# Mutating a helical minibinder against a coral laminin G-like domain

A binder at this site must cover aromatic and aliphatic side chains while accommodating the charged and polar groups among them, which are costly to strip of water. The target is the laminin G-like domain of the EGF and laminin G domain-containing protein from Acropora millepora. All structures and binding effects described here are computed, not measured.

Target sequence: PFTFSSDDSSFVCSVGGLSSANSLSGSFVFRTYKPSGVLLKQVDGGNGFELSYMEMDVQLKVIIRNSETLLNINYQNELTKINKGNWHYVTFNISQTSFELSVGSKRETRTPAVTLPSNFFKDGLTAGGFVGCMNELIINKQKCQPNAGSRIKNVEWSGC

Starting 81-residue minibinder: HLSEAELAALAQFIEAGDMVGVMKFTAKIEGLLENAEGGEREELERELLALNAALDIAFENQDRRERRERRRSGHHHHHHH

Modelled complex:
Amino acid sequence: PFTFSSDDSSFVCSVGGLSSANSLSGSFVFRTYKPSGVLLKQVDGGNGFELSYMEMDVQLKVIIRNSETLLNINYQNELTKINKGNWHYVTFNISQTSFELSVGSKRETRTPAVTLPSNFFKDGLTAGGFVGCMNELIINKQKCQPNAGSRIKNVEWSGC
Amino acid sequence: HLSEAELAALAQFIEAGDMVGVMKFTAKIEGLLENAEGGEREELERELLALNAALDIAFENQDRRERRERRRSGHHHHHHH
Repeated sequence: PFTFSSDDSSFVCSVGGLSSANSLSGSFVFRTYKPSGVLLKQVDGGNGFELSYMEMDVQLKVIIRNSETLLNINYQNELTKINKGNWHYVTFNISQTSFELSVGSKRETRTPAVTLPSNFFKDGLTAGGFVGCMNELIINKQKCQPNAGSRIKNVEWSGC
Repeated sequence: HLSEAELAALAQFIEAGDMVGVMKFTAKIEGLLENAEGGEREELERELLALNAALDIAFENQDRRERRERRRSGHHHHHHH
């Protein structure tokens, strides 16, 4: 598990083969008491994606040549609000044929408006930008772990 | 709202510390709750709270197992006692 202690807490994980992949599938669980934050992102040169949350929403933004496609899952139930300290299971997929986001029982899908550029995905992605905990982070069937070295900022492996 | 077989699988996921396995049952109950009313809604809410507690237990079991694994891995001369 990973504990993010401040709004700018993050780490970069490397996923082998991601820069040559045609799609990115990810999953993780998280919990938080804060009203908003960034969960996972990879943005480079006007291309990439960002997963974020608010009190009632989890969002996936896919950015292609500075043009954004948004998937949003909204929660209306007080027992399932995002920032109440309960664990939430998030899955997502970005491919040539679909963008998908799932949180618990809810699912959103969009058809990409344009073809993903070559080399859209990079080998490293950033987890974090929120205060809370994340666990079971898997990207393209690989467990996402921090690299040894200086790509970790205010993240602990315990304390959840 | 979980069958006997589902409850048995849930118990195994909790013991193994398999949070994603437990979360699948949480998602099922959340889905049922969207259209539930009255007494059925109250029962589903209680089940959801119980599953949230089960997730905490599964997390603790995973953490306990990982601590045991680290001690064994970091103790490669253990058989010299």

The binder's second and third helices lie across target residues V29, W87, H88 and Y89, with the target's R31, K106 and E136 adding charge to the site. Each round is compared with the current lead, initially the starting design, and all mutations are in the binder.

## Round 1: F59L and R68A

F59, on helix 3, rests against target P1, W87 and C160, while R68 has no lasting contact. The double mutant is expected to be a stronger binder and becomes the current lead. L59 keeps P1 and W87 but leaves C160, and binder D18 approaches the like-charged target E136. Leucine may fit better than a rigid ring, although neither mutation is tested alone.

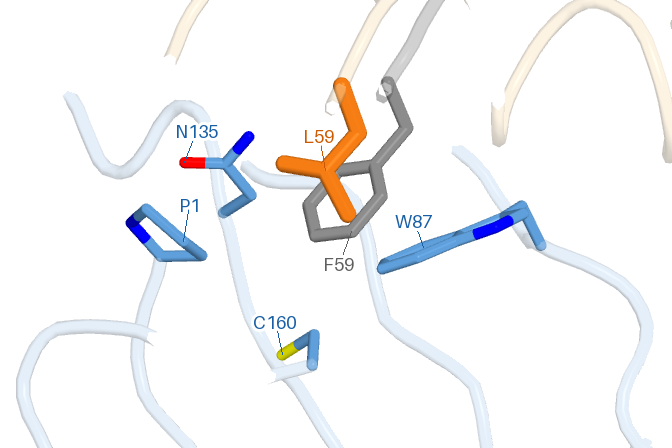
F59L beside target P1, W87, N135 and C160, with the old side chain gray, the new one orange and target residues blue. The close-ups each come from a single predicted structure, whose polar contacts are dashed; the text follows the consensus of the predictions, so the two can differ.

## Round 2: L59Y and H80R

L59 touches target P1 and W87, whereas H80, in the terminal loop, has no stable partner. Predicted binding is weaker, and both mutations are dropped. Y59 adds packing and a backbone hydrogen bond with target C160, but its bulk may cost more than these return.

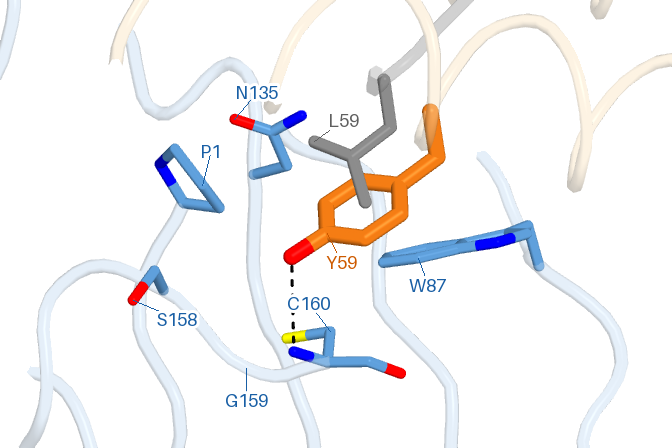
L59Y among target P1, W87, N135 and C160.

## Round 3: H77F

H77, late in helix 3, makes no persistent target contact. The mutation is predicted to be neutral and is not kept. Phenylalanine finds no partner either, which probably explains the indifference.

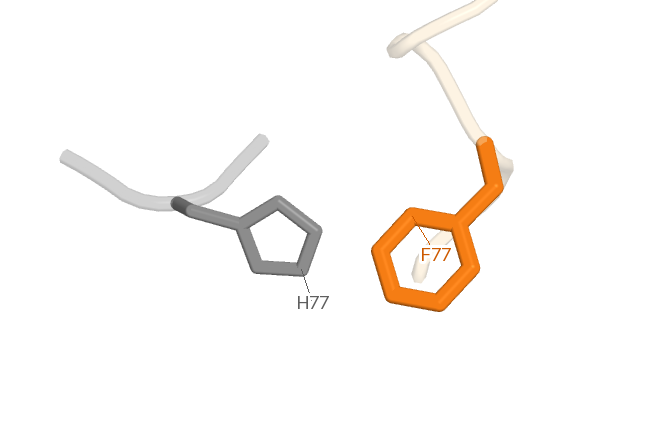
H77F, with the old binder overlaid on the new pose and no target residue close enough to draw.

## Round 4: L59Y

Tyrosine again replaces the leucine lying against target P1 and W87, now alone. The variant ranks lower, so L59 stays. Y59 reaches target C160 as before, and the loss evidently does not require H80R. Together with round 1, this suggests that a smaller aliphatic group suits the position better than an aromatic one.

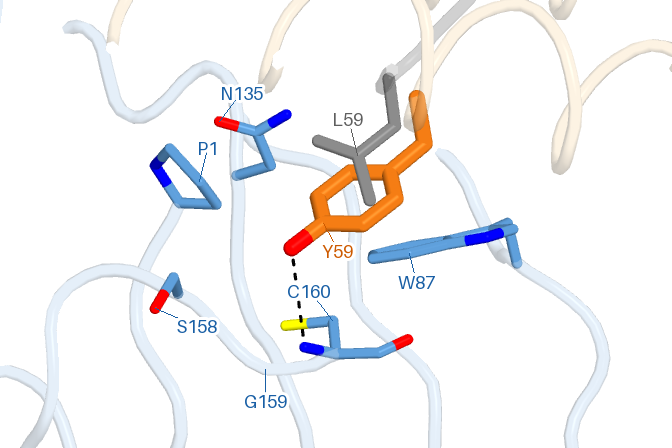
L59Y near target P1, W87, G159 and C160.

## Round 5: E45D and N52I

On helix 3, E45 leans on target L79, while N52 hydrogen-bonds to target N86 and the W87 backbone. The pair is predicted to be strongly deleterious and is discarded. No reliable bound arrangement emerges. Isoleucine's side chain cannot hydrogen-bond and aspartate has less reach than glutamate, so either could be responsible.

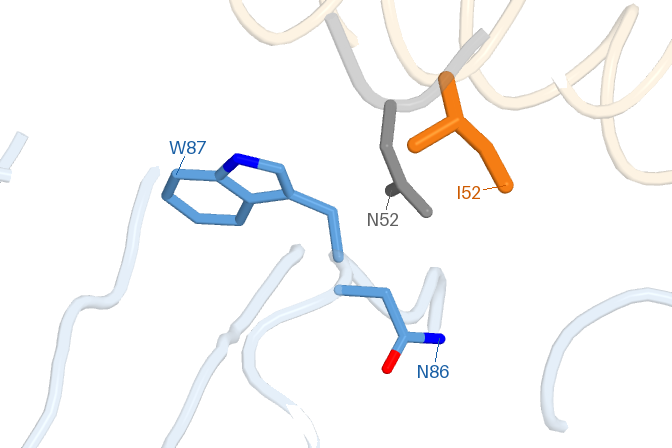
N52I beside target N86 and W87.

## Round 6: Q62K

Q62, on helix 3, hydrogen-bonds to target N135 and E136. The mutant is expected to be a weaker binder and is set aside. K62 forms a salt bridge with E136 but loses N135. An amide, which both donates and accepts hydrogen bonds, seems better matched to this pair.

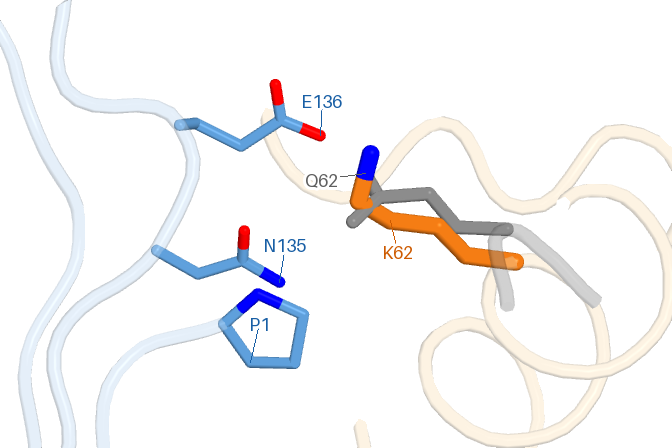
Q62K with target P1, N135 and E136.

## Round 7: H80N

H80 has no steady hold on the target. Predicted binding is essentially unchanged, and the current lead stands. Asparagine is equally unengaged, consistent with a tail outside the interface.

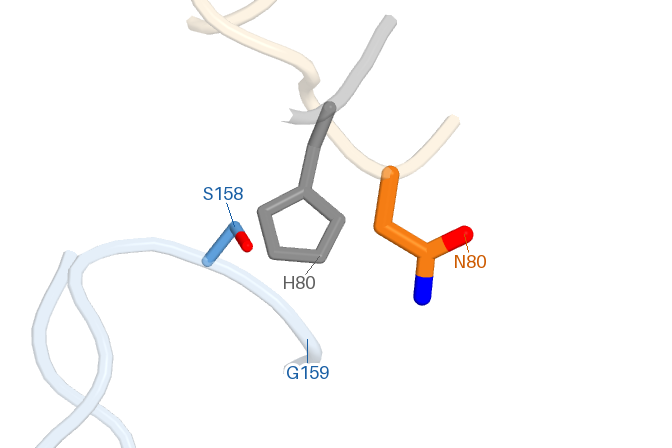
H80N near target S158 and G159, with the old binder overlaid on the new pose.

## Round 8: M19S and A27Q

On helix 2, M19 nestles against target V29, W87, N135 and E136, its backbone hydrogen-bonding to E136. A27 meets target G104 and S105. The variant ranks far lower and is rejected. Its placement on the target is uncertain. Serine may give up needed nonpolar packing, or glutamine may crowd the target loop.

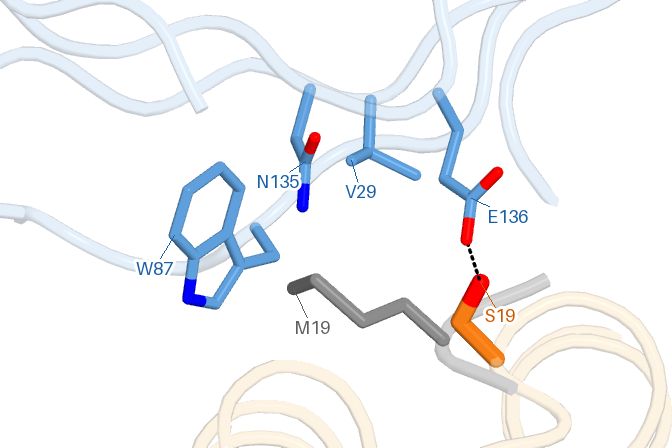
M19S amid target V29, W87, N135 and E136.

## Round 9: L55F

L55, on helix 3, sits against target W87. Predicted binding is much weaker, so leucine is retained. F55 touches both V29 and W87 of the target, while binder M19 loses both. The larger ring apparently displaces methionine from this shared patch.

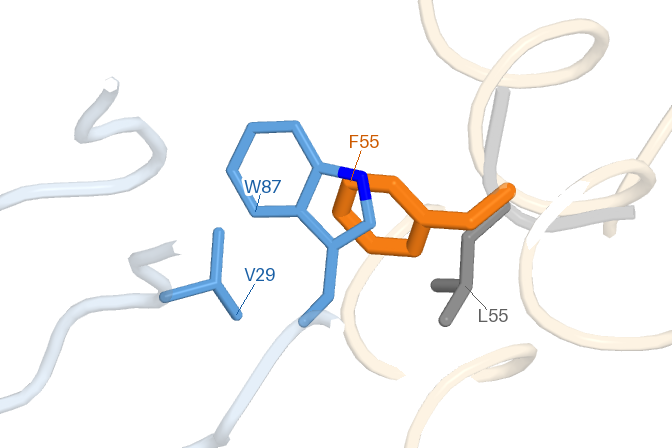
L55F next to target V29 and W87.

## Round 10: E66I

E66, on helix 3, forms a salt bridge with target K143. The variant ranks about level and is not adopted. I66 has no regular target contact. The bridge probably contributes little, as is common for ion pairs exposed to water.

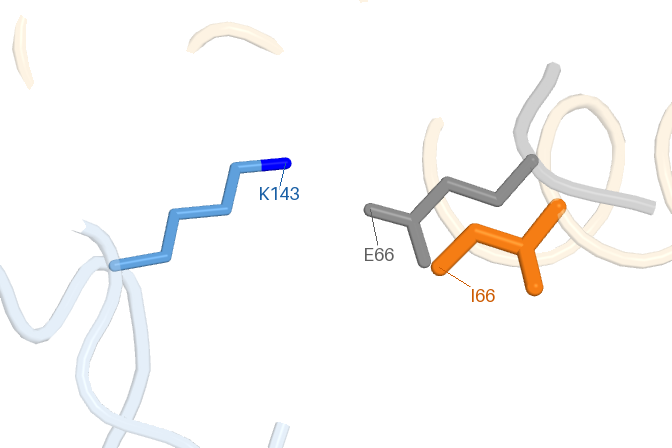
E66I and target K143.

## Round 11: M19I

M19, which spans target V29, W87, N135 and E136, now changes alone. The result is expected to be a much weaker binder, and methionine stays. I19 reaches only V29 and E136. Elsewhere, binder D56 loses its hydrogen bond to target W87, and L59 leaves target P1. Hydrophobicity alone seems insufficient, as the shorter, branched isoleucine cannot follow methionine's flexible path.

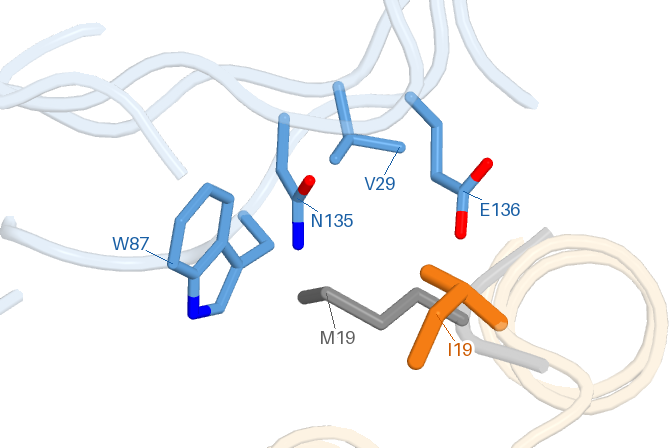
M19I with target V29, W87, N135 and E136.

## Round 12: N52G

Glycine removes the side chain of N52, which bonds to target N86 and the W87 backbone. The mutation is predicted to be neutral and is not carried forward. G52 makes no lasting contact, binder D56 loses its bond to W87, and L59 shifts from W87 to target C160. Asparagine's bonds thus appear dispensable, so their loss alone is unlikely to explain round 5.

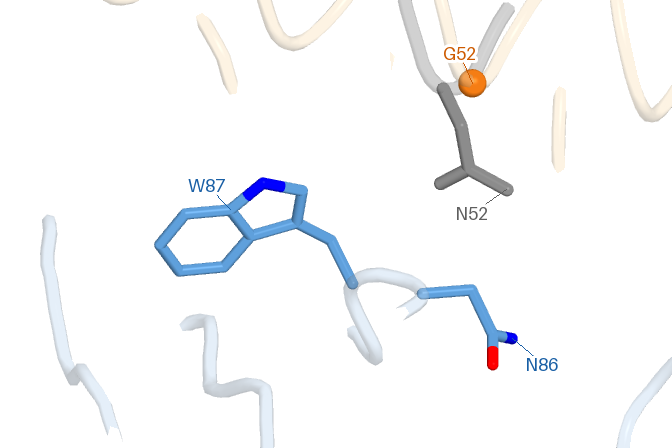
N52G beside target N86 and W87.

## Round 13: N52Q

The same asparagine, facing target N86 and W87, is lengthened by a methylene group. Predicted binding is stronger, making this variant the current lead. Q52 gives up the hydrogen bond to N86 but still touches it, keeps the W87 backbone bond and now also lies against W87. Its extra reach plausibly covers the tryptophan better.

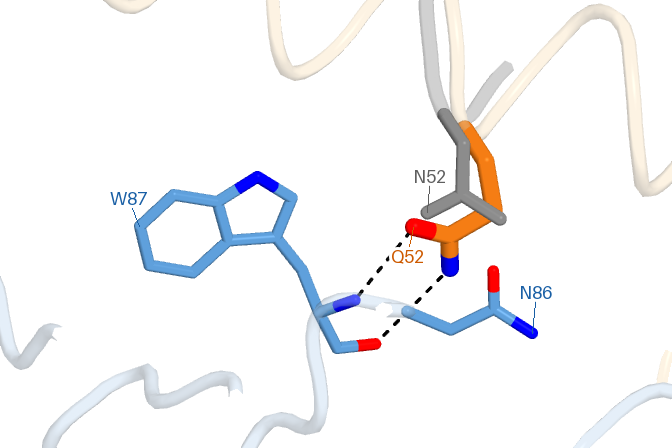
N52Q beside target N86 and W87.

## Round 14: M23A

M23, on helix 2, stretches over target W87, H88 and Y89. Predicted binding hardly moves, and M23 is kept. A23 retains only Y89, which binder K24 now also touches, perhaps compensating for the lost surface.

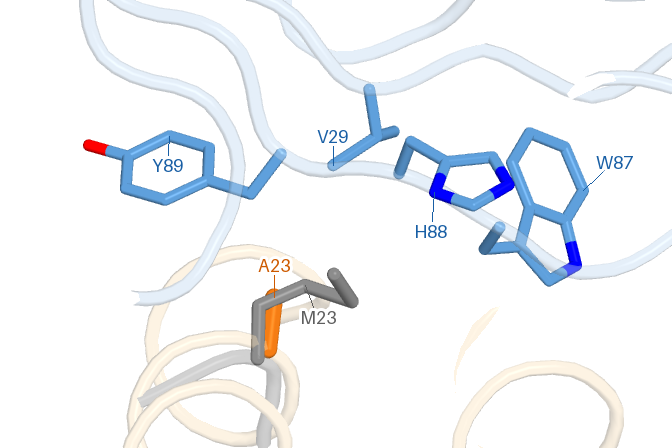
M23A with target V29, W87, H88 and Y89.

## Round 15: L49Y

L49, on helix 3, contacts target L79. The mutant ranks alongside the current lead without replacing it. Y49 has no consistent target partner, suggesting that leucine's contact here matters little.

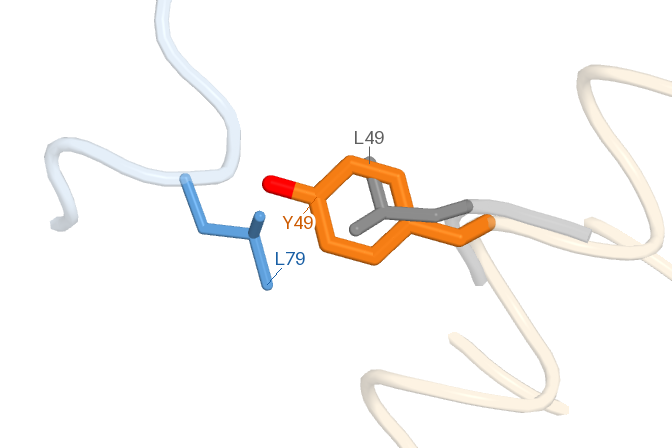
L49Y near target L79.

## Round 16: A27V and L49E

In the current lead, A27 touches target G104 and L49 touches target L79. Together the mutations are predicted to be neutral, and neither is kept. V27 adds target Y89 and S105, E49 only grazes L79, and binder M23 gains target V29. The effects may cancel, or may each be small.

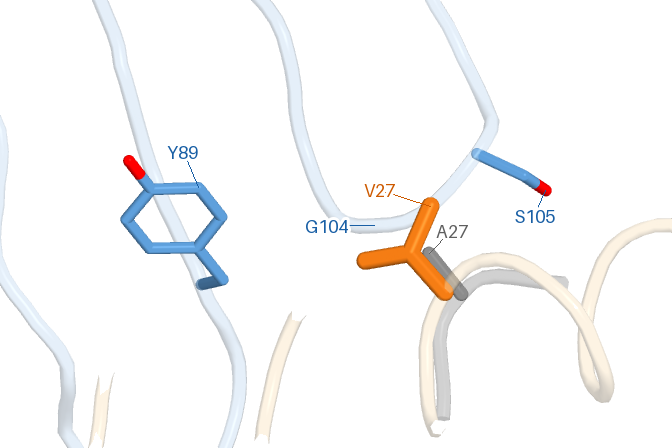
A27V among target Y89, G104 and S105.

## Round 17: E30L

E30, on helix 2, lies against target T80. The mutation is predicted to be beneficial and joins the current lead. L30 still meets T80, and binder M23 gains target V29, as it did without benefit in round 16. The contacts alone therefore do not explain the gain, though leucine may be cheaper to shield from water than a carboxylate.

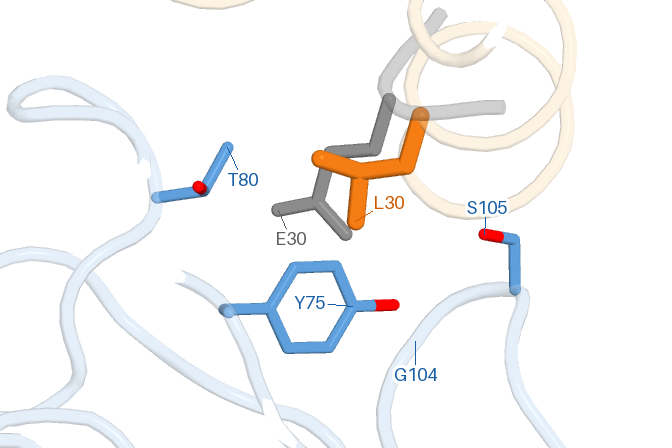
E30L with target Y75, T80, G104 and S105.

## The design carrying E30L, N52Q, F59L and R68A

The best design overall is expected to be a much stronger binder than the start, and its interface is modelled with confidence.

Final sequence: HLSEAELAALAQFIEAGDMVGVMKFTAKILGLLENAEGGEREELERELLALQAALDIALENQDRRERAERRRSGHHHHHHH

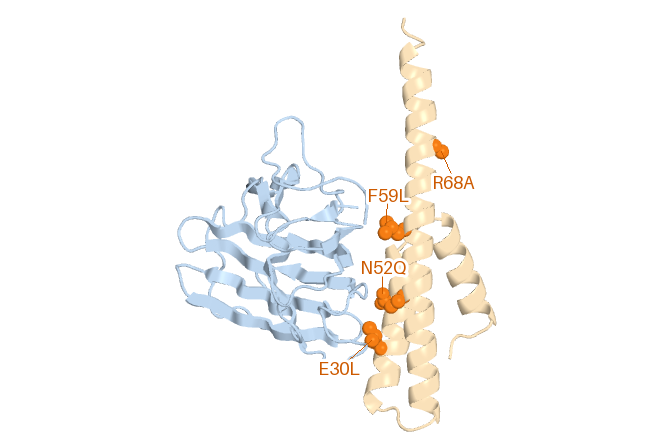
The whole final complex, with the target pale blue, the binder pale orange and side chains that differ from the start as orange spheres.

The predictions favor a close fit around target V29 and W87, carried by a long, flexible methionine at binder position 19 and leucines at 55 and 59. They prefer glutamine at 52, against target N86 and W87, glutamine at 62, bonding to target N135 and E136, and leucine over glutamate at 30, beside target T80. Binder D56 pairs with target R31 but is untested, while positions 23, 49, 66, 77 and 80 tolerate the single mutations tried.

They disfavor isoleucine at 19, aromatic rings at 55 or 59, lysine at 62, and the pairs E45D with N52I and M19S with A27Q. Around target W87, they reward side chains of suitable shape over those that merely touch more residues.